# Meeting a charged helix: a nanobody against CutA1

The target is CutA1, a divalent ion tolerance protein, and the site in question poses a chemical problem. Its helices present acids (Glu24, Asp65, Glu66, Glu69) close to bases (Arg63, Arg73), with a small greasy patch around Phe70. A nearby loop adds Arg103, Glu104 and Ala105. A binder has to satisfy the charges and cover the grease at the same time.

Target, CutA1: MSVVVVFITAPKGKGEEIAGKIIESRLAACANVISGVKSVYWWKGKVERDEEDLIVLKTVEERLDELIEFVKRVHPYEVPEVIAVKVVKGLQEYLVWVENEVREA

The binder is a nanobody, which reaches its target mainly through three loops, CDR1, CDR2 and CDR3. Residues are numbered straight along each chain.

Starting nanobody: QVQLQESGGGLVQAGGSLRLSCAASGNILSLRAMGWYRQAPGKEREFVAAIYGVSVTVYADSVKGRFTISRDNAKNTVYLQMNSLKPEDTAVYYCASGAGKYWGQGTQVTVSS

Here is the predicted structure of the unmutated complex.
């Protein structure tokens, strides 16, 4: 099974725009955009707090290198969070749909 | 395996135009990201343009408005239309696929002042 879920954080209010570009590029089959995400992280020795958007994608492993490249080019952050986890099991018809949408035109 | 072959390079005067072609052969999917990079002597290879899916394009700031990437999937060919060329555009231009997994051998573009 080659389906993956990809997490991308984006500036507050920019998640939908970035997700749209990713879907139009056929690099993912589906994107969910979650606003109001509270981010807490280490930055230059201090704990920082921001509000961000979270993009949740469904795609396949084969497309990950292209997806990461595209995000680096269009994302407003210089080093964006783009991380993937494997799907161990899911509704088979949904997983097949994901594969079909990103492996062929 | 995928093989990429560039063509269309040459010598051109500043302000002129060239069209580069990249013919792909082998097992390439029509949705595979394709791009152009360039390398001037003594410099690192730099990104020029890429096309994702059918028509989603990204350009380096230095070429926006002057260069256009396009693809013809029926011919397995990607093009780079280069207009308003400048001496600083002088470089070997490389076609690439799959986020840099496959590379062509390059074609020389020389822009005289």
């Amino acid at each position: 099974m080659s389906v993956v879920v990809v997490f991308i954080t984006a500036p507050k209010g920019k998640g939908e725009e970035i997700a749209g570009k990713i879907i139009e590029s056929r690099l993912a089959a589906c994107a969910n955009v979650i606003s109001g995400v509270k981010s807490v992280y280490w930055w230059k020795g201090k704990v920082e707090r921001d509000e961000e958007d979270l993009i949740v994608l469904k795609t396949v492993e084969e497309r990950l290198d292209e997806l990461i490249e595209f995000v680096k080019r269009v994302h407003p952050y210089e080093v964006p969070e783009v991380i993937a986890v494997k799907v161990v099991k899911g509704l088979q018809e949904y997983l097949v749909w994901v594969e079909n949408e990103v492996r062929e035109a | 395996q995928v093989q990429l072959q560039e063509s269309g390079g040459g010598l051109v005067q500043a302000g002129g135009s060239l069209r580069l072609s990249c013919a792909a052969s082998g097992n390439i999917l029509s949705l595979r990201a394709m791009g152009w990079y360039r390398q001037a002597p003594g410099k690192e290879r730099e990104f020029v343009a890429a096309i994702y899916g059918v028509s989603v394009t990204v350009y380096a700031d230095s070429v926006k408005g002057r260069f256009t990437i396009s693809r013809d999937n029926a011919k397995n060919t990607v093009y780079l239309q280069m207009n308003s060329l400048k001496p600083e555009d002088t470089a070997v231009y490389y076609c690439a696929s799959g986020a840099g997994k496959y590379w062509g051998q390059g074609t020389q573009v020389t822009v005289s002042s």

Everything here, structures and binding effects alike, is computed; nothing has been measured. Each design is compared with the baseline, meaning the best design so far.

## S30G

The first replacement is in CDR1. Ser30 of the binder only grazes the target's Ala105.

Predicted affinity of the binder for CutA1 following S30G, with the starting design as reference, increases. Gly30 itself still makes only light contact, now with Glu104 and Ala105. The larger changes are next door: Leu31 gains a backbone-to-backbone hydrogen bond with Glu104, and Arg32 forms a salt bridge with the same residue. Losing the side chain may let the loop settle closer. Gly30 joins the baseline.

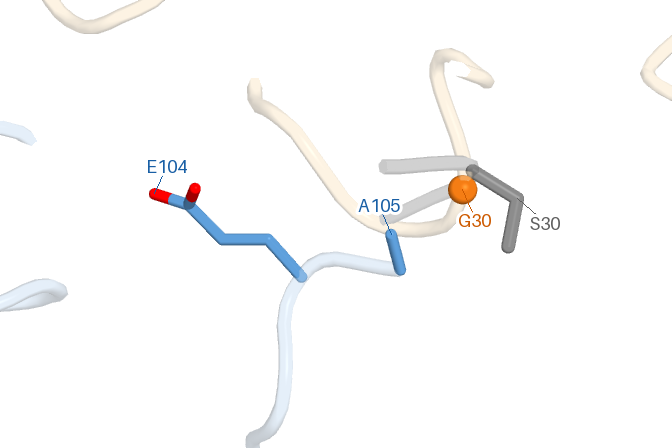
Close-up of S30G, with the old side chain gray, the new one orange, and target residues Glu104 and Ala105 blue. These views use one predicted model apiece and draw its polar contacts as dashes; the text goes by what most predictions agree on, which may be fewer bonds.

## Y52F

Now to CDR2. Tyr52 lies against the target's Ser25 and Phe70, and hydrogen-bonds with Glu69 and Arg73. The replacement keeps the ring and removes the hydroxyl.

Logged: Y52F. Predicted affinity for the target: far worse. Phe52 still covers Phe70 and leans on Glu69, but both hydrogen bonds are gone, as is the contact with Ser25. A likely reason is that a purely greasy ring leaves the charged pair without a polar partner. Tyr52 stays.

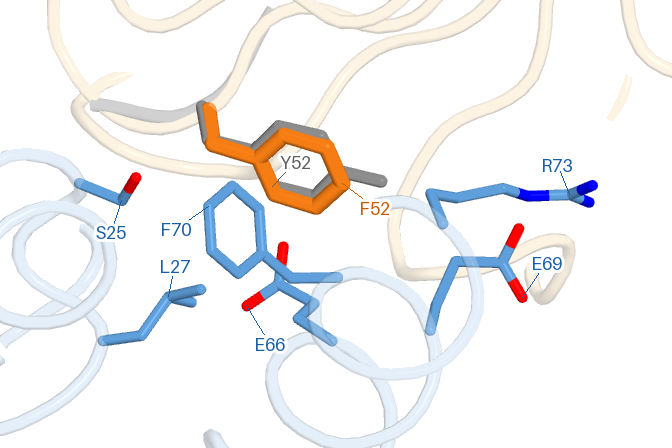
Close-up of Y52F, with target residues Ser25, Leu27, Glu66, Glu69, Phe70 and Arg73.

## L31I

Back in CDR1, Leu31 rests on the target's Arg26 and Glu104. Its backbone hydrogen-bonds to Arg63 and to the backbone of Glu104. Isoleucine has the same size and greasiness, but branches closer to the backbone.

Once L31I is made, the binder is predicted to grip the target more loosely than the baseline does. Ile31 has only faint contact with Arg63 and Glu66, and both backbone hydrogen bonds disappear. Since size and greasiness are unchanged, the different branching is the likelier culprit. Leu31 stays.

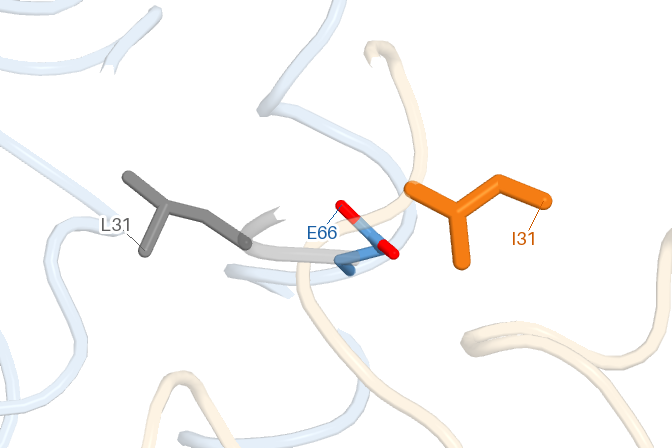
Close-up of L31I, the old binder laid onto the new pose, with target residue Glu66.

## G30R

Position 30 again, where Gly30 lightly touches the target's Glu104 and Ala105. Arginine brings a long, positively charged side chain to a spot beside an acid.

From what the model says, G30R likely diminishes binding. Arg30 makes just a slight contact with Glu104, and the neighboring Leu31 loses its backbone hydrogen bond to that residue. Opposite charge alone does not seem to pay for the added bulk. Gly30 stays.

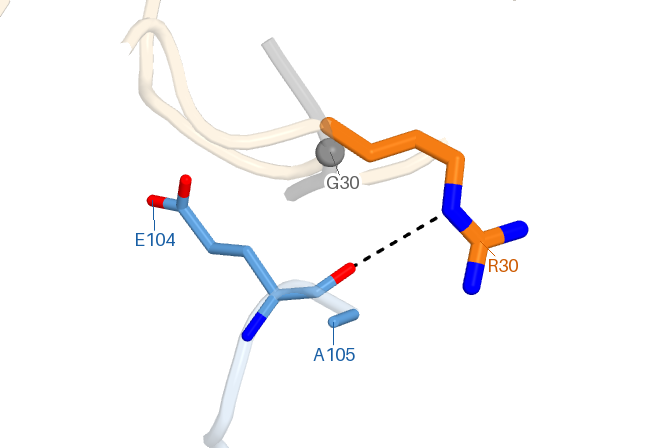
Close-up of G30R, with target residues Glu104 and Ala105.

## V58P

Val58, in CDR2, sits against the target's Phe70 and Arg73. Proline is also compact and nonpolar, but its ring ties the side chain back to the backbone.

With V58P in place, predicted binding to the target is far weaker than for the baseline. The model offers no dependable placement for this design, so there are no new contacts to interpret. Proline's rigidity may disturb the loop. Val58 stays.

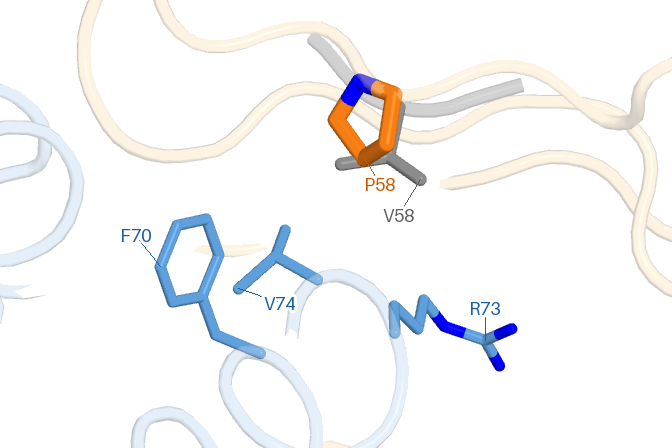
Close-up of V58P, with target residues Phe70, Arg73 and Val74.

## L31Y

Leu31 of the baseline still touches Arg26 and Glu104, with its two backbone hydrogen bonds to Arg63 and Glu104. This replacement puts a large aromatic ring with a hydroxyl there.

Predicted affinity of the binder for the target following L31Y, with the baseline as reference, increases. Tyr31 keeps the contact with Arg26 and both backbone hydrogen bonds, while its packing against Glu104 drops out. Nothing in that list explains a gain. Tyr31 joins Gly30 in the baseline.

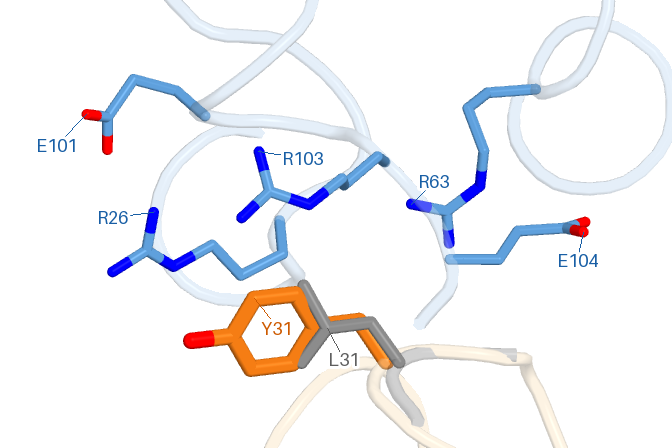
Close-up of L31Y, with target residues Arg26, Arg63, Glu101, Arg103 and Glu104.

## V58I

Val58 covers part of the target's Phe70 and Arg73. Isoleucine is the same kind of side chain, one carbon larger.

Logged: V58I. Predicted affinity for the target: worsened. Ile58 keeps both contacts and adds one with Val74, so the contact list by itself would not foretell a loss. The space here may be snug enough that even one more carbon costs something. Val58 stays.

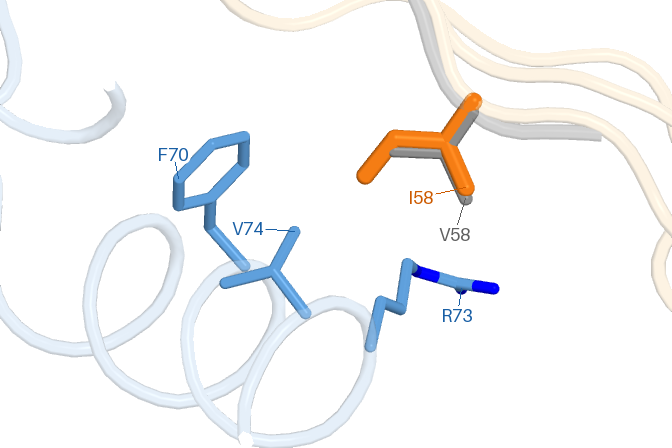
Close-up of V58I, with target residues Phe70, Arg73 and Val74.

## I28D

Ile28 stands near the start of CDR1 and just reaches the target's Ala105. The replacement exchanges a greasy side chain for a shorter, negatively charged one.

Once I28D is made, the binder is predicted to grip the target more tightly than the baseline does. Asp28 has the same slight contact with Ala105, so the contacts do not account for the gain. One possibility is that a charged side chain is more at ease than a greasy one where so little of it is covered. The baseline now carries Asp28, Gly30 and Tyr31.

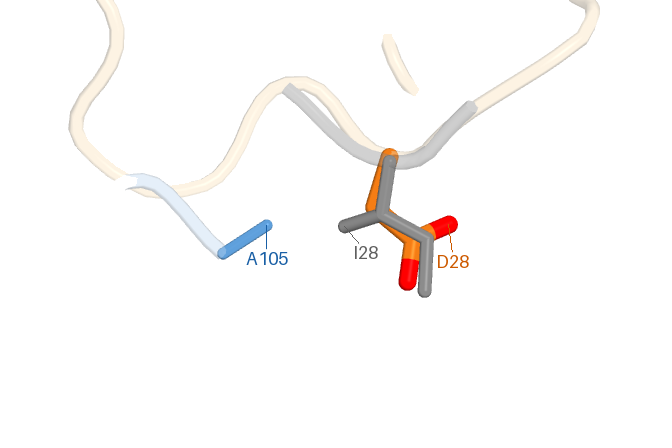
Close-up of I28D, with target residue Ala105.

## Y31L

This replacement returns leucine to position 31, now alongside Asp28. Tyr31 touches the target's Arg26, and its backbone hydrogen-bonds to Arg63 and Glu104.

From what the model says, Y31L likely has no effect on binding. Leu31 retains all of those contacts and again rests on Glu104. The advantage predicted for tyrosine earlier does not reappear in reverse, so it may be small or depend on the residue at position 28. Tyr31 stays.

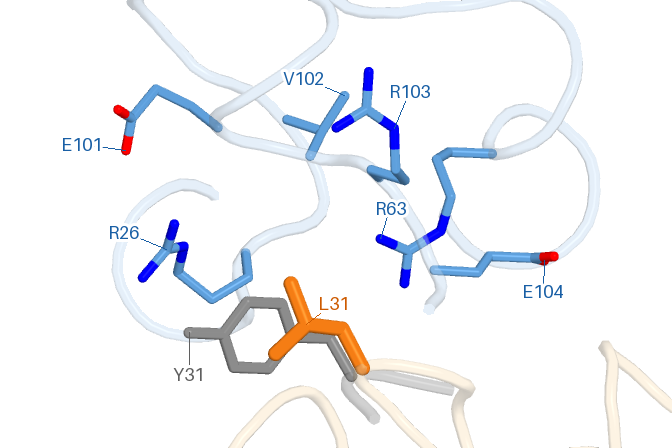
Close-up of Y31L, with target residues Arg26, Arg63, Glu101, Val102, Arg103 and Glu104.

## Y52S

Tyr52 combines a ring over the target's Ser25 and Phe70 with hydrogen bonds to Glu69 and Arg73. Serine keeps a hydroxyl but has no ring.

With Y52S in place, predicted binding to the target is far weaker than for the baseline. No reliable pose emerges, so the lost contacts cannot be itemized. Taken with Y52F, the result suggests that neither half of tyrosine is enough alone: the site seems to want ring and hydroxyl together. Tyr52 stays.

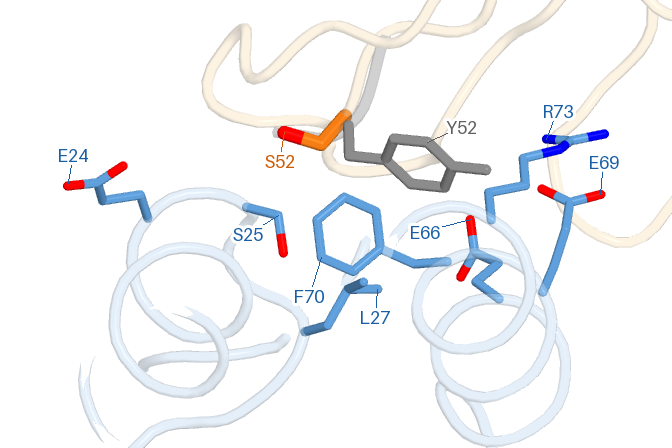
Close-up of Y52S, the variant laid onto the earlier design's pose, with target residues Glu24, Ser25, Leu27, Glu66, Glu69, Phe70 and Arg73.

## G30L

Gly30 makes its usual light contact with the target's Glu104 and Ala105. Leucine adds a sizeable greasy side chain.

Predicted affinity of the binder for the target following G30L, with the baseline as reference, decreases. Leu30 makes more contacts than glycine did: it rests on Glu104 and Ala105, and its backbone hydrogen-bonds to Arg63 and Arg103. Its neighbors pay, however. Tyr31 loses its backbone bond to Glu104, and Arg32 loses its salt bridge there. The added bulk probably shifts the loop into a poorer arrangement. Gly30 stays.

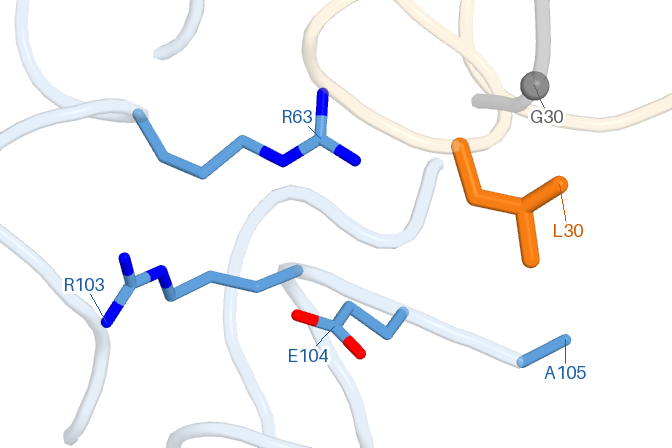
Close-up of G30L, with target residues Arg63, Arg103, Glu104 and Ala105.

## G53H

Gly53, in CDR2, contributes a backbone-to-backbone hydrogen bond with the target's Ser25. Histidine introduces a bulky polar ring.

Logged: G53H. Predicted affinity for the target: far worse. The model does not settle on a trustworthy pose, so the fate of that hydrogen bond is unknown. With backbones this close, a large side chain may simply lack room. Gly53 stays.

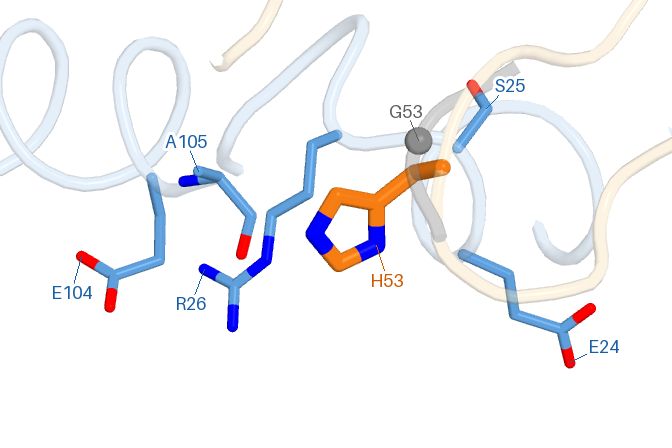
Close-up of G53H, with target residues Glu24, Ser25, Arg26, Glu104 and Ala105.

## A99W

Ala99 is the CDR3 residue at the interface, a small side chain against the target's Asp65, Glu66 and Glu69. Tryptophan is the largest side chain available.

Once A99W is made, the binder is predicted to grip the target far more loosely than the baseline does. Again the predicted pose is too uncertain to read. A plausible cause is size, since a broad, mostly greasy ring system has to fit where a methyl group sat among three acids. Ala99 stays.

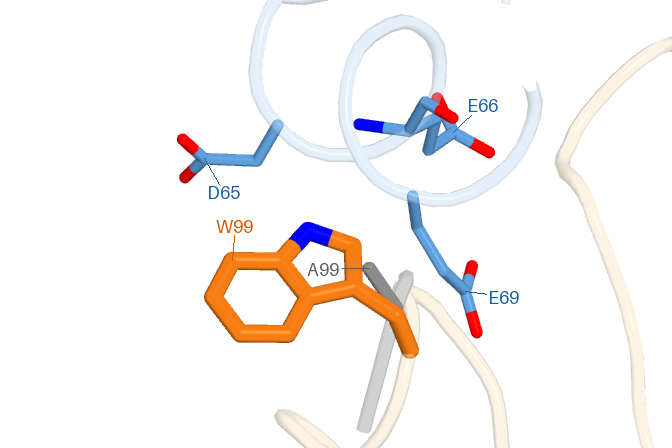
Close-up of A99W, with target residues Asp65, Glu66 and Glu69.

## R32Y

Arg32, in CDR1, lies along the target's Glu104 and forms a salt bridge with it. Tyrosine can still make polar contacts, but it has no positive charge.

From what the model says, R32Y likely diminishes binding, and by a large margin. The design yields no pose worth interpreting. Losing the charge that answers Glu104 is the simplest explanation. Arg32 stays.

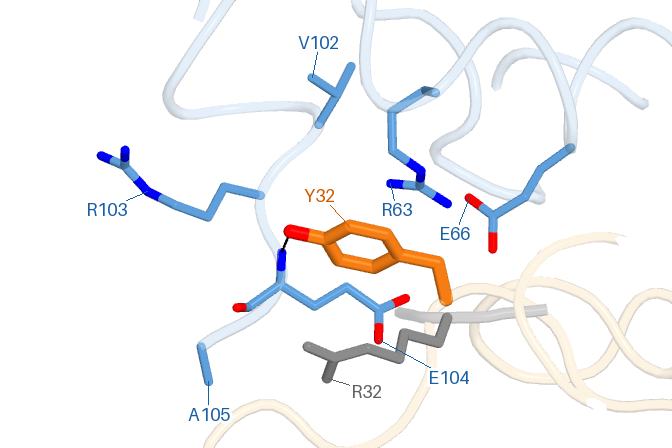
Close-up of R32Y, with target residues Arg63, Glu66, Val102, Arg103, Glu104 and Ala105.

## R32K

The same arginine, with the same salt bridge to the target's Glu104. Lysine keeps the positive charge on a slimmer end group.

With R32K in place, predicted binding to the target is weaker than for the baseline. Lys32 retains both the packing and the salt bridge with Glu104, so the listed contacts do not explain the loss. Arginine's broader charged group may suit the spot better. Arg32 stays.

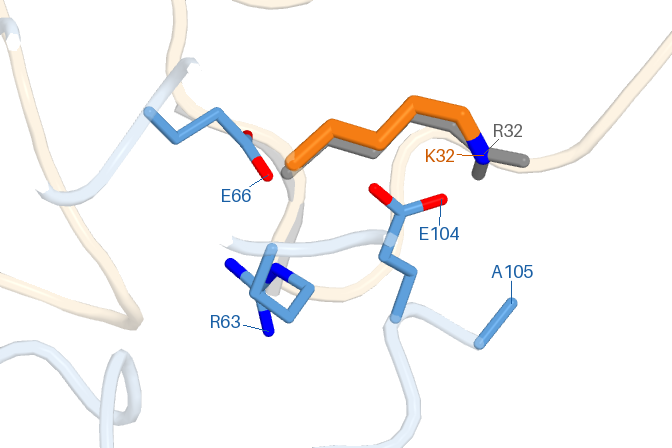
Close-up of R32K, with target residues Arg63, Glu66, Glu104 and Ala105.

## G53S

Gly53 once more, with its backbone hydrogen bond to the backbone of the target's Ser25. Serine is a much smaller addition than histidine.

Predicted affinity of the binder for the target following G53S, with the baseline as reference, decreases sharply. This design, too, lacks a pose firm enough to show new contacts. Since a small side chain and a large one both fare badly, position 53 may tolerate no side chain at all. Gly53 stays.

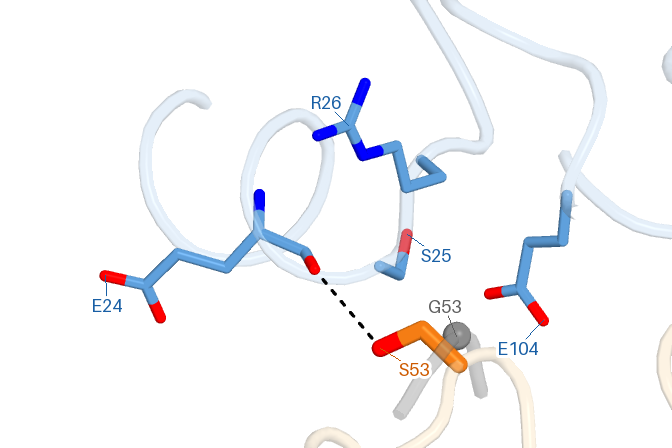
Close-up of G53S, with target residues Glu24, Ser25, Arg26 and Glu104.

## Y31F

Tyr31 touches the target's Arg26 and hydrogen-bonds through its backbone to Arg63 and Glu104. Phenylalanine keeps the ring and drops the hydroxyl.

Logged: Y31F. Predicted affinity for the target: maintained. Phe31 reproduces every listed contact. The hydroxyl therefore seems to matter little here, in contrast to position 52. Tyr31 stays.

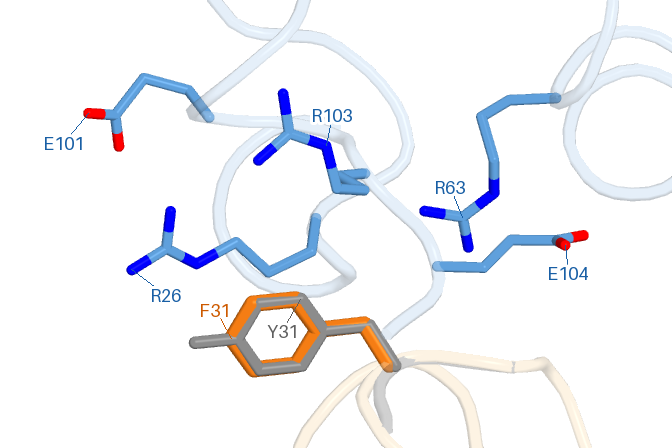
Close-up of Y31F, with target residues Arg26, Arg63, Glu101, Arg103 and Glu104.

## V56Y

Val56, in CDR2, nestles against the target's Glu24, Ser25 and Phe70. Tyrosine is much larger and carries a hydroxyl.

Once V56Y is made, the binder is predicted to grip the target far more loosely than the baseline does. Tyr56 reaches Lys21 and keeps Ser25 and Phe70, but gives up Glu24. Nearby, Val58 loses its contact with Phe70. The bigger ring probably crowds its neighbor off the greasy patch. Val56 stays.

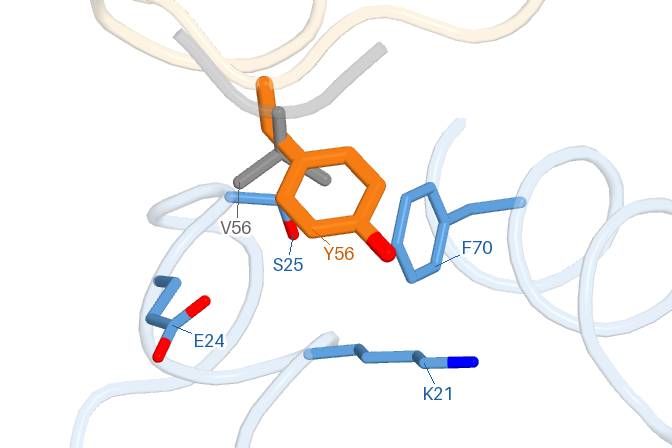
Close-up of V56Y, with target residues Lys21, Glu24, Ser25 and Phe70.

## G30V

Gly30 sits lightly by the target's Glu104 and Ala105. Valine is greasy like leucine, but more compact.

From what the model says, G30V likely diminishes binding. Val30 rests on Glu104 and Ala105 and gains a backbone hydrogen bond to Arg63, while the binder's Leu29 now reaches Glu62. Yet Tyr31 loses its backbone bond to Glu104, and Arg32 moves its salt bridge from Glu104 to Glu66. As with leucine, the local gains do not appear to repay the disruption. Gly30 stays.

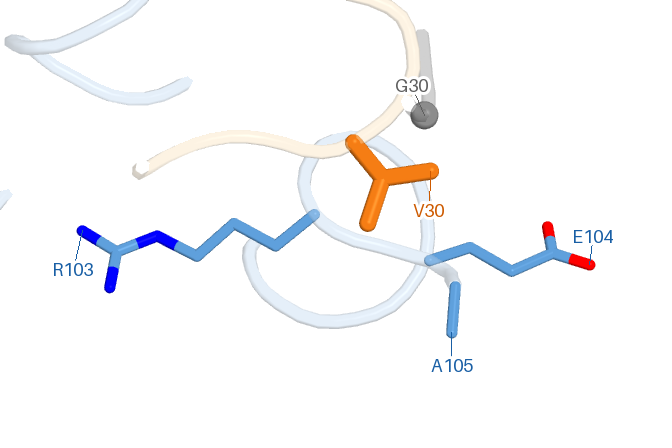
Close-up of G30V, with target residues Arg103, Glu104 and Ala105.

## The design that stands

The overall best is the baseline carrying I28D/S30G/L31Y, and its predicted binding is far stronger than that of the starting nanobody.

Final nanobody: QVQLQESGGGLVQAGGSLRLSCAASGNDLGYRAMGWYRQAPGKEREFVAAIYGVSVTVYADSVKGRFTISRDNAKNTVYLQMNSLKPEDTAVYYCASGAGKYWGQGTQVTVSS

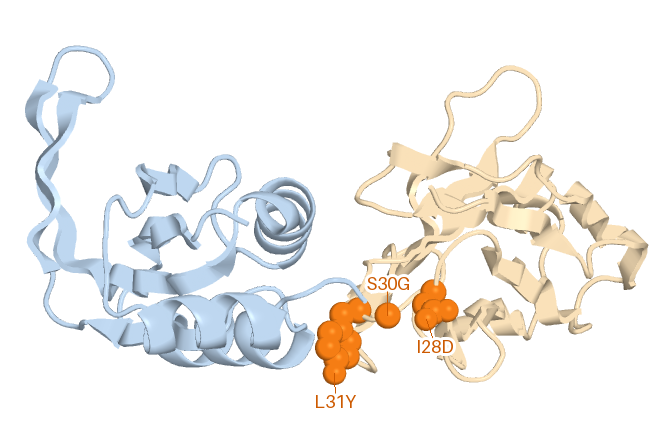
The whole final complex, target pale blue and binder pale orange, with the side chains that differ from the start as orange spheres.

## What this target wants from a binder

The predictions favor a CDR2 that covers Phe70 while answering the charges around it. Position 52 needs an aromatic ring and a hydroxyl together. Positions 56 and 58 favor valine: tyrosine at 56, and isoleucine or proline at 58, all look worse. Position 53 favors bare glycine beside Ser25.

In CDR1, the predictions favor arginine at 32 to pair with Glu104; lysine is a weaker substitute and tyrosine a much poorer one. Position 30 favors glycine, since serine, arginine, leucine and valine all trail it. Position 31 is more forgiving: tyrosine, phenylalanine and leucine come out close, with some doubt over tyrosine's edge, while isoleucine looks worse. Aspartate is favored over isoleucine at 28, for reasons the contacts leave open.

In CDR3, alanine at 99 is favored over tryptophan, though nothing between those sizes has been examined. Ala33, Tyr37 and Phe47 also touch the target in the final model, but no replacement tests them.

What to avoid is bulk where the loops run close to the target, and judging a replacement by its own new contacts alone. At position 30, larger side chains gain contacts of their own while their neighbors lose hold of Glu104.